# A nanobody against a Bacillales LytTR-type domain

The starting design is a nanobody that rests its CDR2 and neighbouring framework against a largely helical surface of an HTH LytTR-type domain-containing protein from Bacillales. All structures and binding effects here are computed, and however believable, none has been measured.

Target: MHILSVTSCPDGLSGIYNLSVDAVNYMEGDSAQRRVVIYTLTDVFYMPGSIKFWQTALNNSGYAFADIDRNILVNSANVKLLDSDKKEAYFDYEIKKQSQRCGIAFHKYKVHELFIRTFNPDVVIR

Starting nanobody: QVQLVESGGGLVQAGGSLRLSCAASGSDISNDIVGWYRQAPGKQRELVAAIGYANIKAYADSVKGRFTLSRDNAKNTVYLQMNSLKPEDTAVYYCNVNADDSYWGQGTQVTVSS

Modelled complex:
Amino acid sequence: MHILSVTSCPDGLSGIYNLSVDAVNYMEGDSAQRRVVIYTLTDVFYMPGSIKFWQTALNNSGYAFADIDRNILVNSANVKLLDSDKKEAYFDYEIKKQSQRCGIAFHKYKVHELFIRTFNPDVVIR
Amino acid sequence: QVQLVESGGGLVQAGGSLRLSCAASGSDISNDIVGWYRQAPGKQRELVAAIGYANIKAYADSVKGRFTLSRDNAKNTVYLQMNSLKPEDTAVYYCNVNADDSYWGQGTQVTVSS
Repeated sequence: MHILSVTSCPDGLSGIYNLSVDAVNYMEGDSAQRRVVIYTLTDVFYMPGSIKFWQTALNNSGYAFADIDRNILVNSANVKLLDSDKKEAYFDYEIKKQSQRCGIAFHKYKVHELFIRTFNPDVVIR
Repeated sequence: QVQLVESGGGLVQAGGSLRLSCAASGSDISNDIVGWYRQAPGKQRELVAAIGYANIKAYADSVKGRFTLSRDNAKNTVYLQMNSLKPEDTAVYYCNVNADDSYWGQGTQVTVSS
């Protein structure tokens, strides 16, 4: 199990929080500000660096973070449902209007479906 | 921009092995998704294996346990080691970078005889 040192605001004024990698659903890169925005089921956090750097570090640490769309890095282990018609990944089995979701680039869907099924065999595909 | 060349195919008896290569030039693919696909006559092209950023690997059920991906970044090349080959593995094999549907090379023929 690995821990990230993150902030709860983009400028660091919140100080440092410890965040388990297992709680990360996805990350969004902000290359202009040289930081990543981290989404858990309930909260948003920030850390410096690039999507490419963190994907490398995390995937070499036993995780399977996948670049499913431009600037979007998803934790494959936390994807619970894939909608094959809409090309969307969800982090809950029961989908509501406001459910957290990530769009998967249309041409990459099949490759990412294969990765997600590998690292979360309980994923539901509809 | 990137040029991909598949090689290593051939004729082999069932139970045999082949090692396919996907060599890239024109761009560094060290951190790209590389997928291996195959297409048998009269069938649609199917994804059989993919190696992702930072070397995460996934395999279709039909090849799992028999096929193994590896990447040599110094040579800008991805390999597919195919063991315990079966006649149903007979196909033209293609590699593709980042699932880019706009580019498919000539592929490399794999023929598995019984």

Numbering is sequential along each chain, without an antibody scheme. Binder I33, L47, A50, I56 and A58 cover a hydrophobic patch formed by target V111, L114, F115 and F119. Binder Y53 and A54 lie along the target helix bearing K52, Q55, T56 and N59. Binder D61 forms a salt bridge with target R117, and A99 in CDR3 meets target H107 and K108.

## The hydrophobic patch

The first variant carries I33R in CDR1, where isoleucine rests on target V111. Computed binding goes down sharply. The arginine contacts target V111 and F115 and forms a salt bridge with D67, but also approaches K108. Charge repulsion and partial burial probably outweigh the new ion pair.

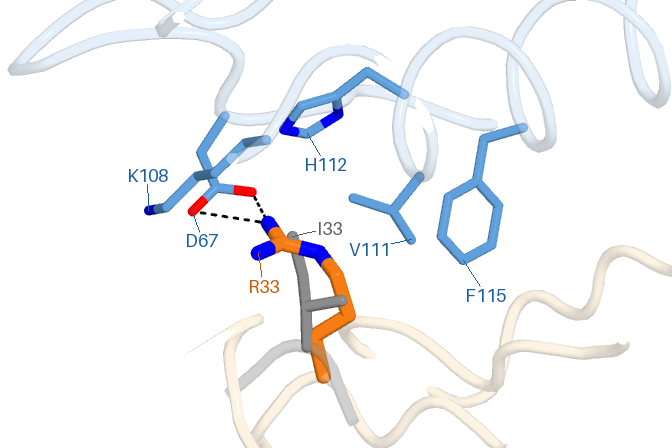
I33R, with the old side chain gray, the new one orange, and target D67, K108, V111, H112 and F115 blue. These views use one predicted model apiece and draw its polar contacts as dashes; only those that persist from model to model count as bonds in the text.

Next, I33T changes the same residue, while A50L replaces a CDR2 alanine lying against target F115. The pair is predicted to be damaging. Leucine reaches target V111, L114 and F115, but threonine only grazes V111. Either lost hydrophobic contact at 33 or crowding at 50 could be responsible.

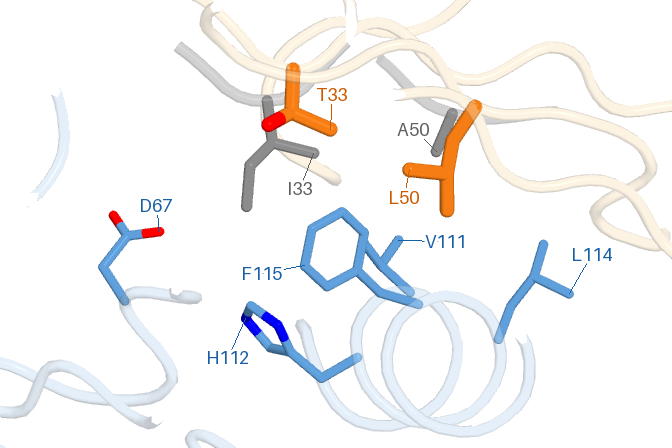
I33T and A50L with target D67, V111, H112, L114 and F115.

G52T adds a side chain to a CDR2 glycine that just brushes target F115. This is expected to reduce affinity. Threonine settles against F115, while binder Y53 leaves target K52 and switches its hydrogen bond from target T56 to N59. A branched, partly polar residue may sit awkwardly here.

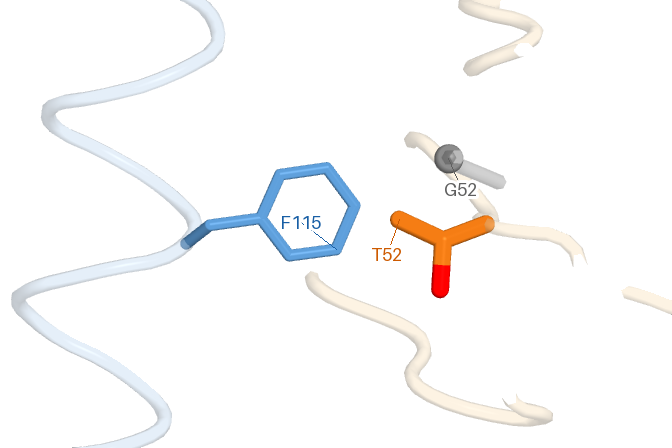
G52T beside target F115.

## The rim of the interface

A54R replaces the CDR2 alanine touching target N59, and the variant is expected to be a weaker binder. Arginine contacts target G62 and hydrogen-bonds to its backbone, but the pose shifts and binder Y53 loses target K52, Q55 and T56. The long side chain apparently does not fit the original arrangement.

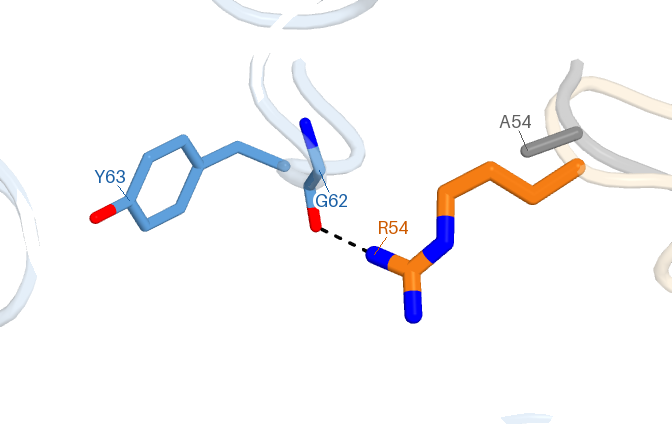
A54R near target G62 and Y63, with the old binder superimposed on the new pose.

In CDR3, N98Q lengthens an asparagine that hardly reaches target H107 and K108. The edit is predicted to be tolerated, without a gain. Glutamine contacts both and hydrogen-bonds to the H107 backbone, and binder L47 gains target K110. Losses may offset this, since binder Y53 and A99 release target K52 and K108, respectively.

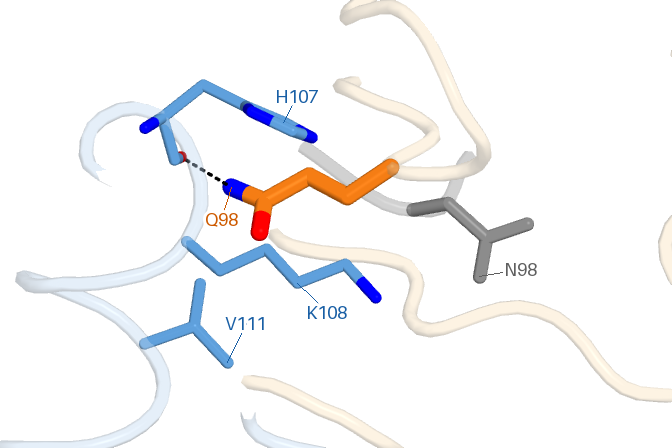
N98Q with target H107, K108 and V111.

N31Y and A99Q together replace a CDR1 asparagine skimming target K52 and the alanine against target H107 and K108. Computed binding goes down. The new tyrosine finds no stable partner, glutamine keeps only H107, and binder Y53 loses target K52 and its hydrogen bond to T56. The added bulk seems unproductive, though neither edit can be blamed individually.

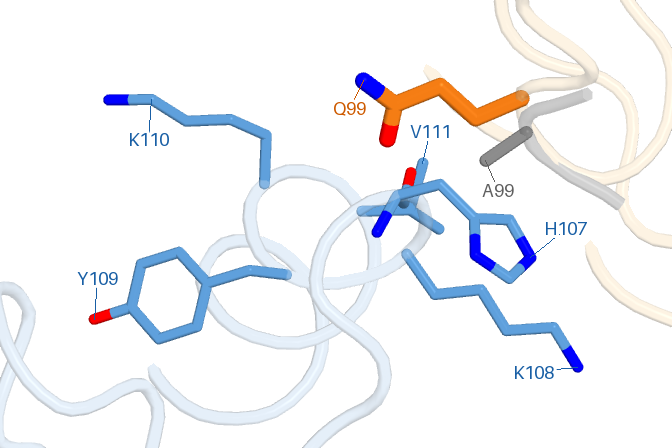
A99Q beside the target stretch from H107 to V111.

Y59R removes a CDR2 tyrosine in marginal contact with target L114 and T118. It is predicted to be harmful, leaving the starting design as the current lead. Arginine only brushes L114, while binder Y53 moves toward target N59, F65 and A66. Such an indirect effect suggests that binder Y59 helps position the loop.

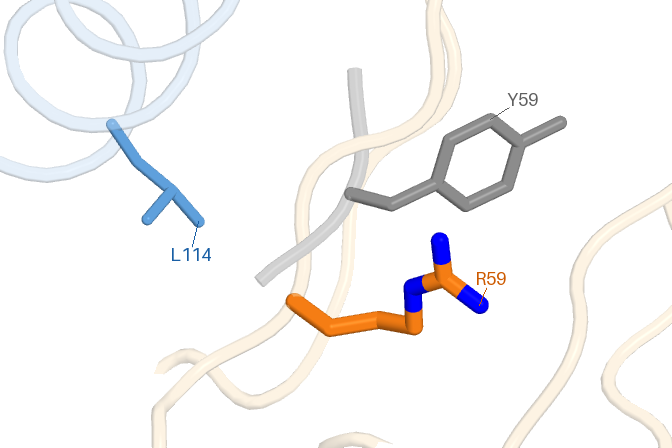
Y59R near target L114.

## CDR2 and the target helices

The next variant combines N31D and G52F, at positions that scarcely touch target K52 and F115, respectively. It is expected to enhance affinity and becomes the current lead. Phenylalanine lies against target V111 and F115, while aspartate remains peripheral. Binder A50, Y53 and A54 each lose some packing. An aromatic ring covering the hydrophobic patch is the likeliest explanation, although this variant cannot separate the edits.

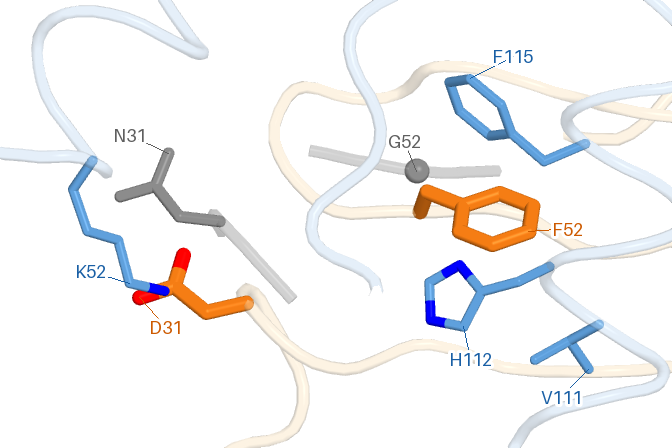
N31D and G52F with target K52, V111, H112 and F115.

On that background, Y53S removes a ring that contacts target K52 and Q55 and hydrogen-bonds to T56. Computed binding goes up, and the edit is kept. Serine trades those interactions for a hydrogen bond to target Q55. A small polar residue may fit more comfortably beside binder F52, and the tyrosine's contacts appear dispensable here.

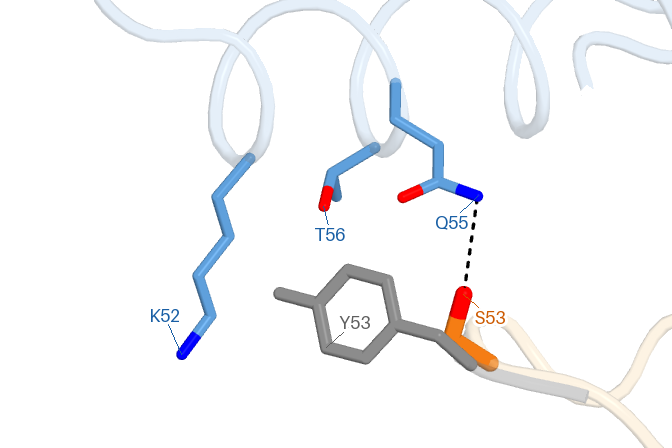
Y53S with target K52, Q55 and T56.

I56V trims an isoleucine lying against target N59, F115 and F119. The change is predicted to be harmless, but is not carried forward. Valine keeps the same partners, so the missing methyl group probably contributes little.

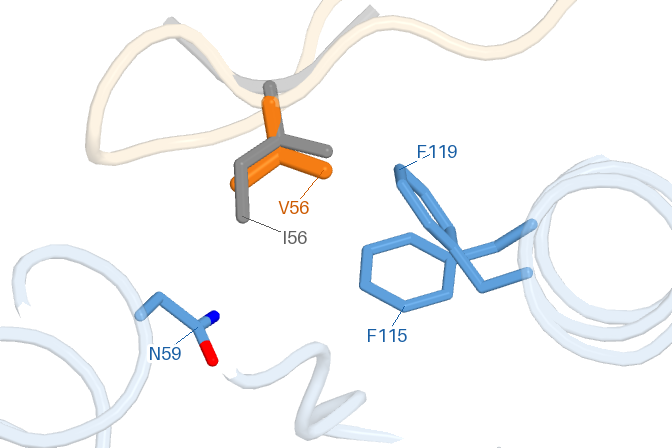
I56V with target N59, F115 and F119.

A50I and A54S alter alanines now making only glancing contact, the first with target L114 and the second with target N59 and N60. This variant is expected to be a much weaker binder. Isoleucine meets target V111 as binder I33 loses it, and serine merely grazes target N59. Crowding at 50 would fit the earlier A50L variant too, but both involve a second edit.

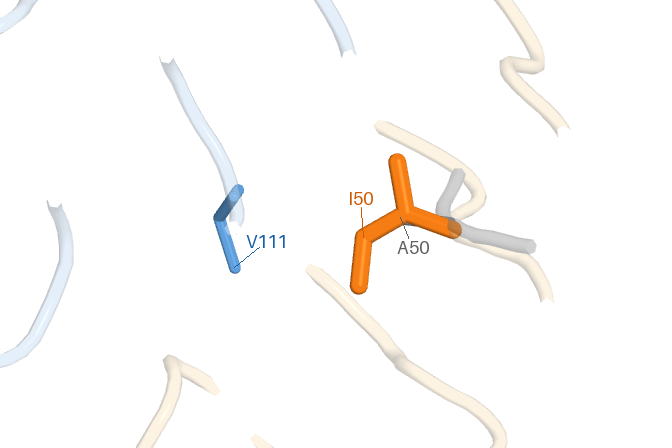
A50I beside target V111.

F52N puts a small amide in place of the ring covering target V111 and F115. Computed binding goes down steeply. Asparagine retains only F115, which binder A50 and A58 now also contact, while binder I56 loses target N59. This single edit supports a major role for phenylalanine, presumably because a short polar group cannot cover the same hydrophobic surface.

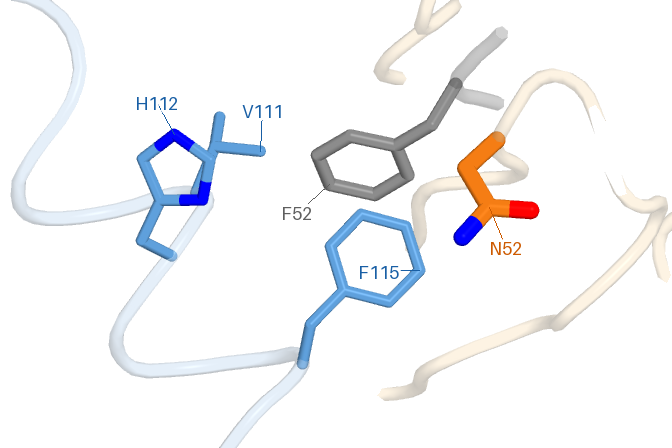
F52N with target V111, H112 and F115.

## The CDR1 and CDR3 edges

D31E extends the acidic residue at the fringe of target K52. Predicted affinity is essentially unchanged, so aspartate stays. Glutamate engages the lysine just as faintly, suggesting that extra reach offers little.

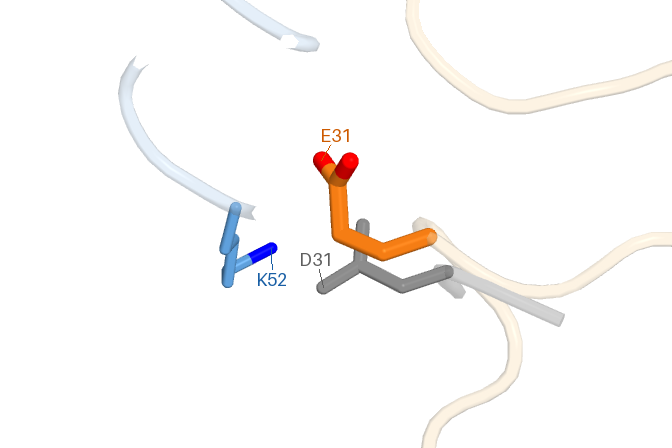
D31E near target K52.

A99S adds a hydroxyl to an alanine that touches target K108 in the current lead. The edit is predicted to be neutral and is not kept. Serine contacts both target H107 and K108, apparently too modest a difference to matter.

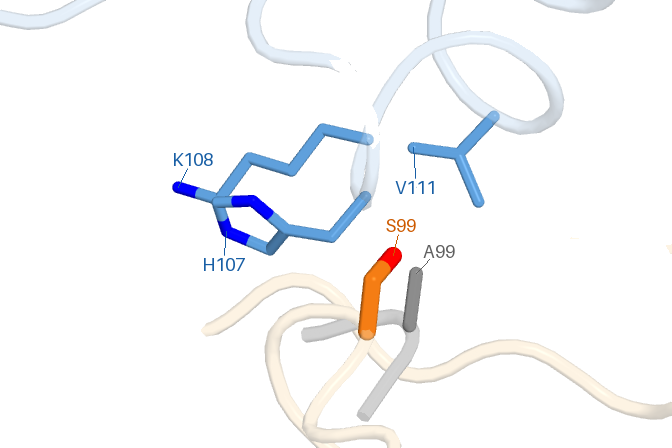
A99S with target H107, K108 and V111.

A99P replaces the same alanine beside target K108. Computed binding holds level, and the current lead stands. Proline contacts target V111 instead, perhaps exchanging one small contact for an equivalent one.

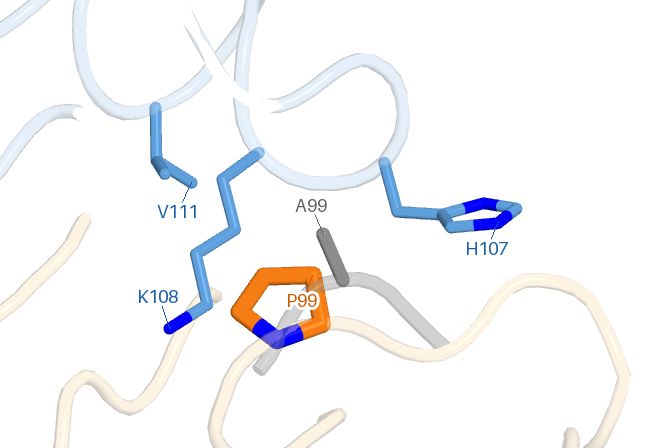
A99P with target H107, K108 and V111.

## The far end of CDR2

I56L moves the branch point of the side chain facing target N59, F115 and F119. It is predicted to be advantageous and joins the current lead. Leucine keeps those partners and adds target A64, while binder S53 settles against target Q55 and binder I33 loses target V111. Since valine made no difference, leucine's shape probably matters more than side-chain volume.

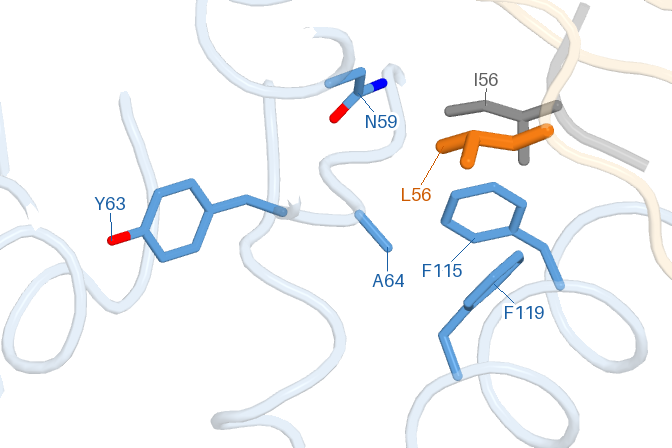
I56L with target N59, Y63, A64, F115 and F119.

Y59A strips the ring from the tyrosine skirting target L114 and T118. This is expected to reduce affinity, and tyrosine stays. Alanine makes similarly faint contact, but binder S53 and A54 lose their packing on target Q55 and N59. As with Y59R, the ring seems to support CDR2 indirectly.

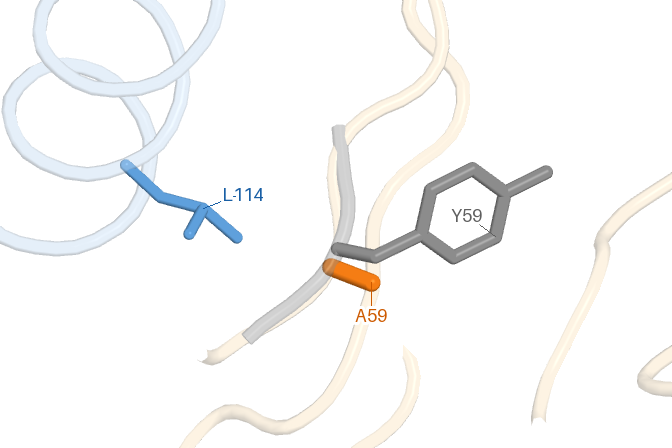
Y59A near target L114.

## The whole interface

The best design carries N31D, G52F, Y53S and I56L. It is expected to be a far stronger binder than the starting nanobody, and its interface is modelled with confidence.

Final nanobody: QVQLVESGGGLVQAGGSLRLSCAASGSDISDDIVGWYRQAPGKQRELVAAIFSANLKAYADSVKGRFTLSRDNAKNTVYLQMNSLKPEDTAVYYCNVNADDSYWGQGTQVTVSS

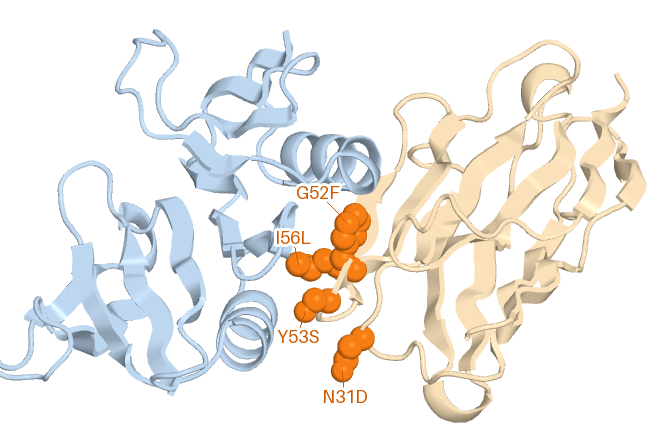
The final complex, with the target pale blue, the binder pale orange, and the side chains from N31D, G52F, Y53S and I56L as orange spheres.

The predictions favor well-fitted hydrophobic cover for target V111, L114, F115 and F119: phenylalanine at binder position 52 and leucine at 56, flanked by L47 and A58. Facing target Q55, N59 and N60, they favor small residues, serine at 53 and alanine at 54. Binder D61 keeps its salt bridge to target R117, though it, L47 and A58 are never edited. Tyrosine is preferred at binder position 59 despite its scant direct contact.

The edges are more forgiving, accepting either acid at binder position 31, glutamine at 98, and alanine, serine or proline at 99. The predictions disfavor arginine at 33, 54 or 59, alanine at 59, and small polar residues at 52. Less certainly, because the evidence comes from paired edits, they also argue against bulk at 50.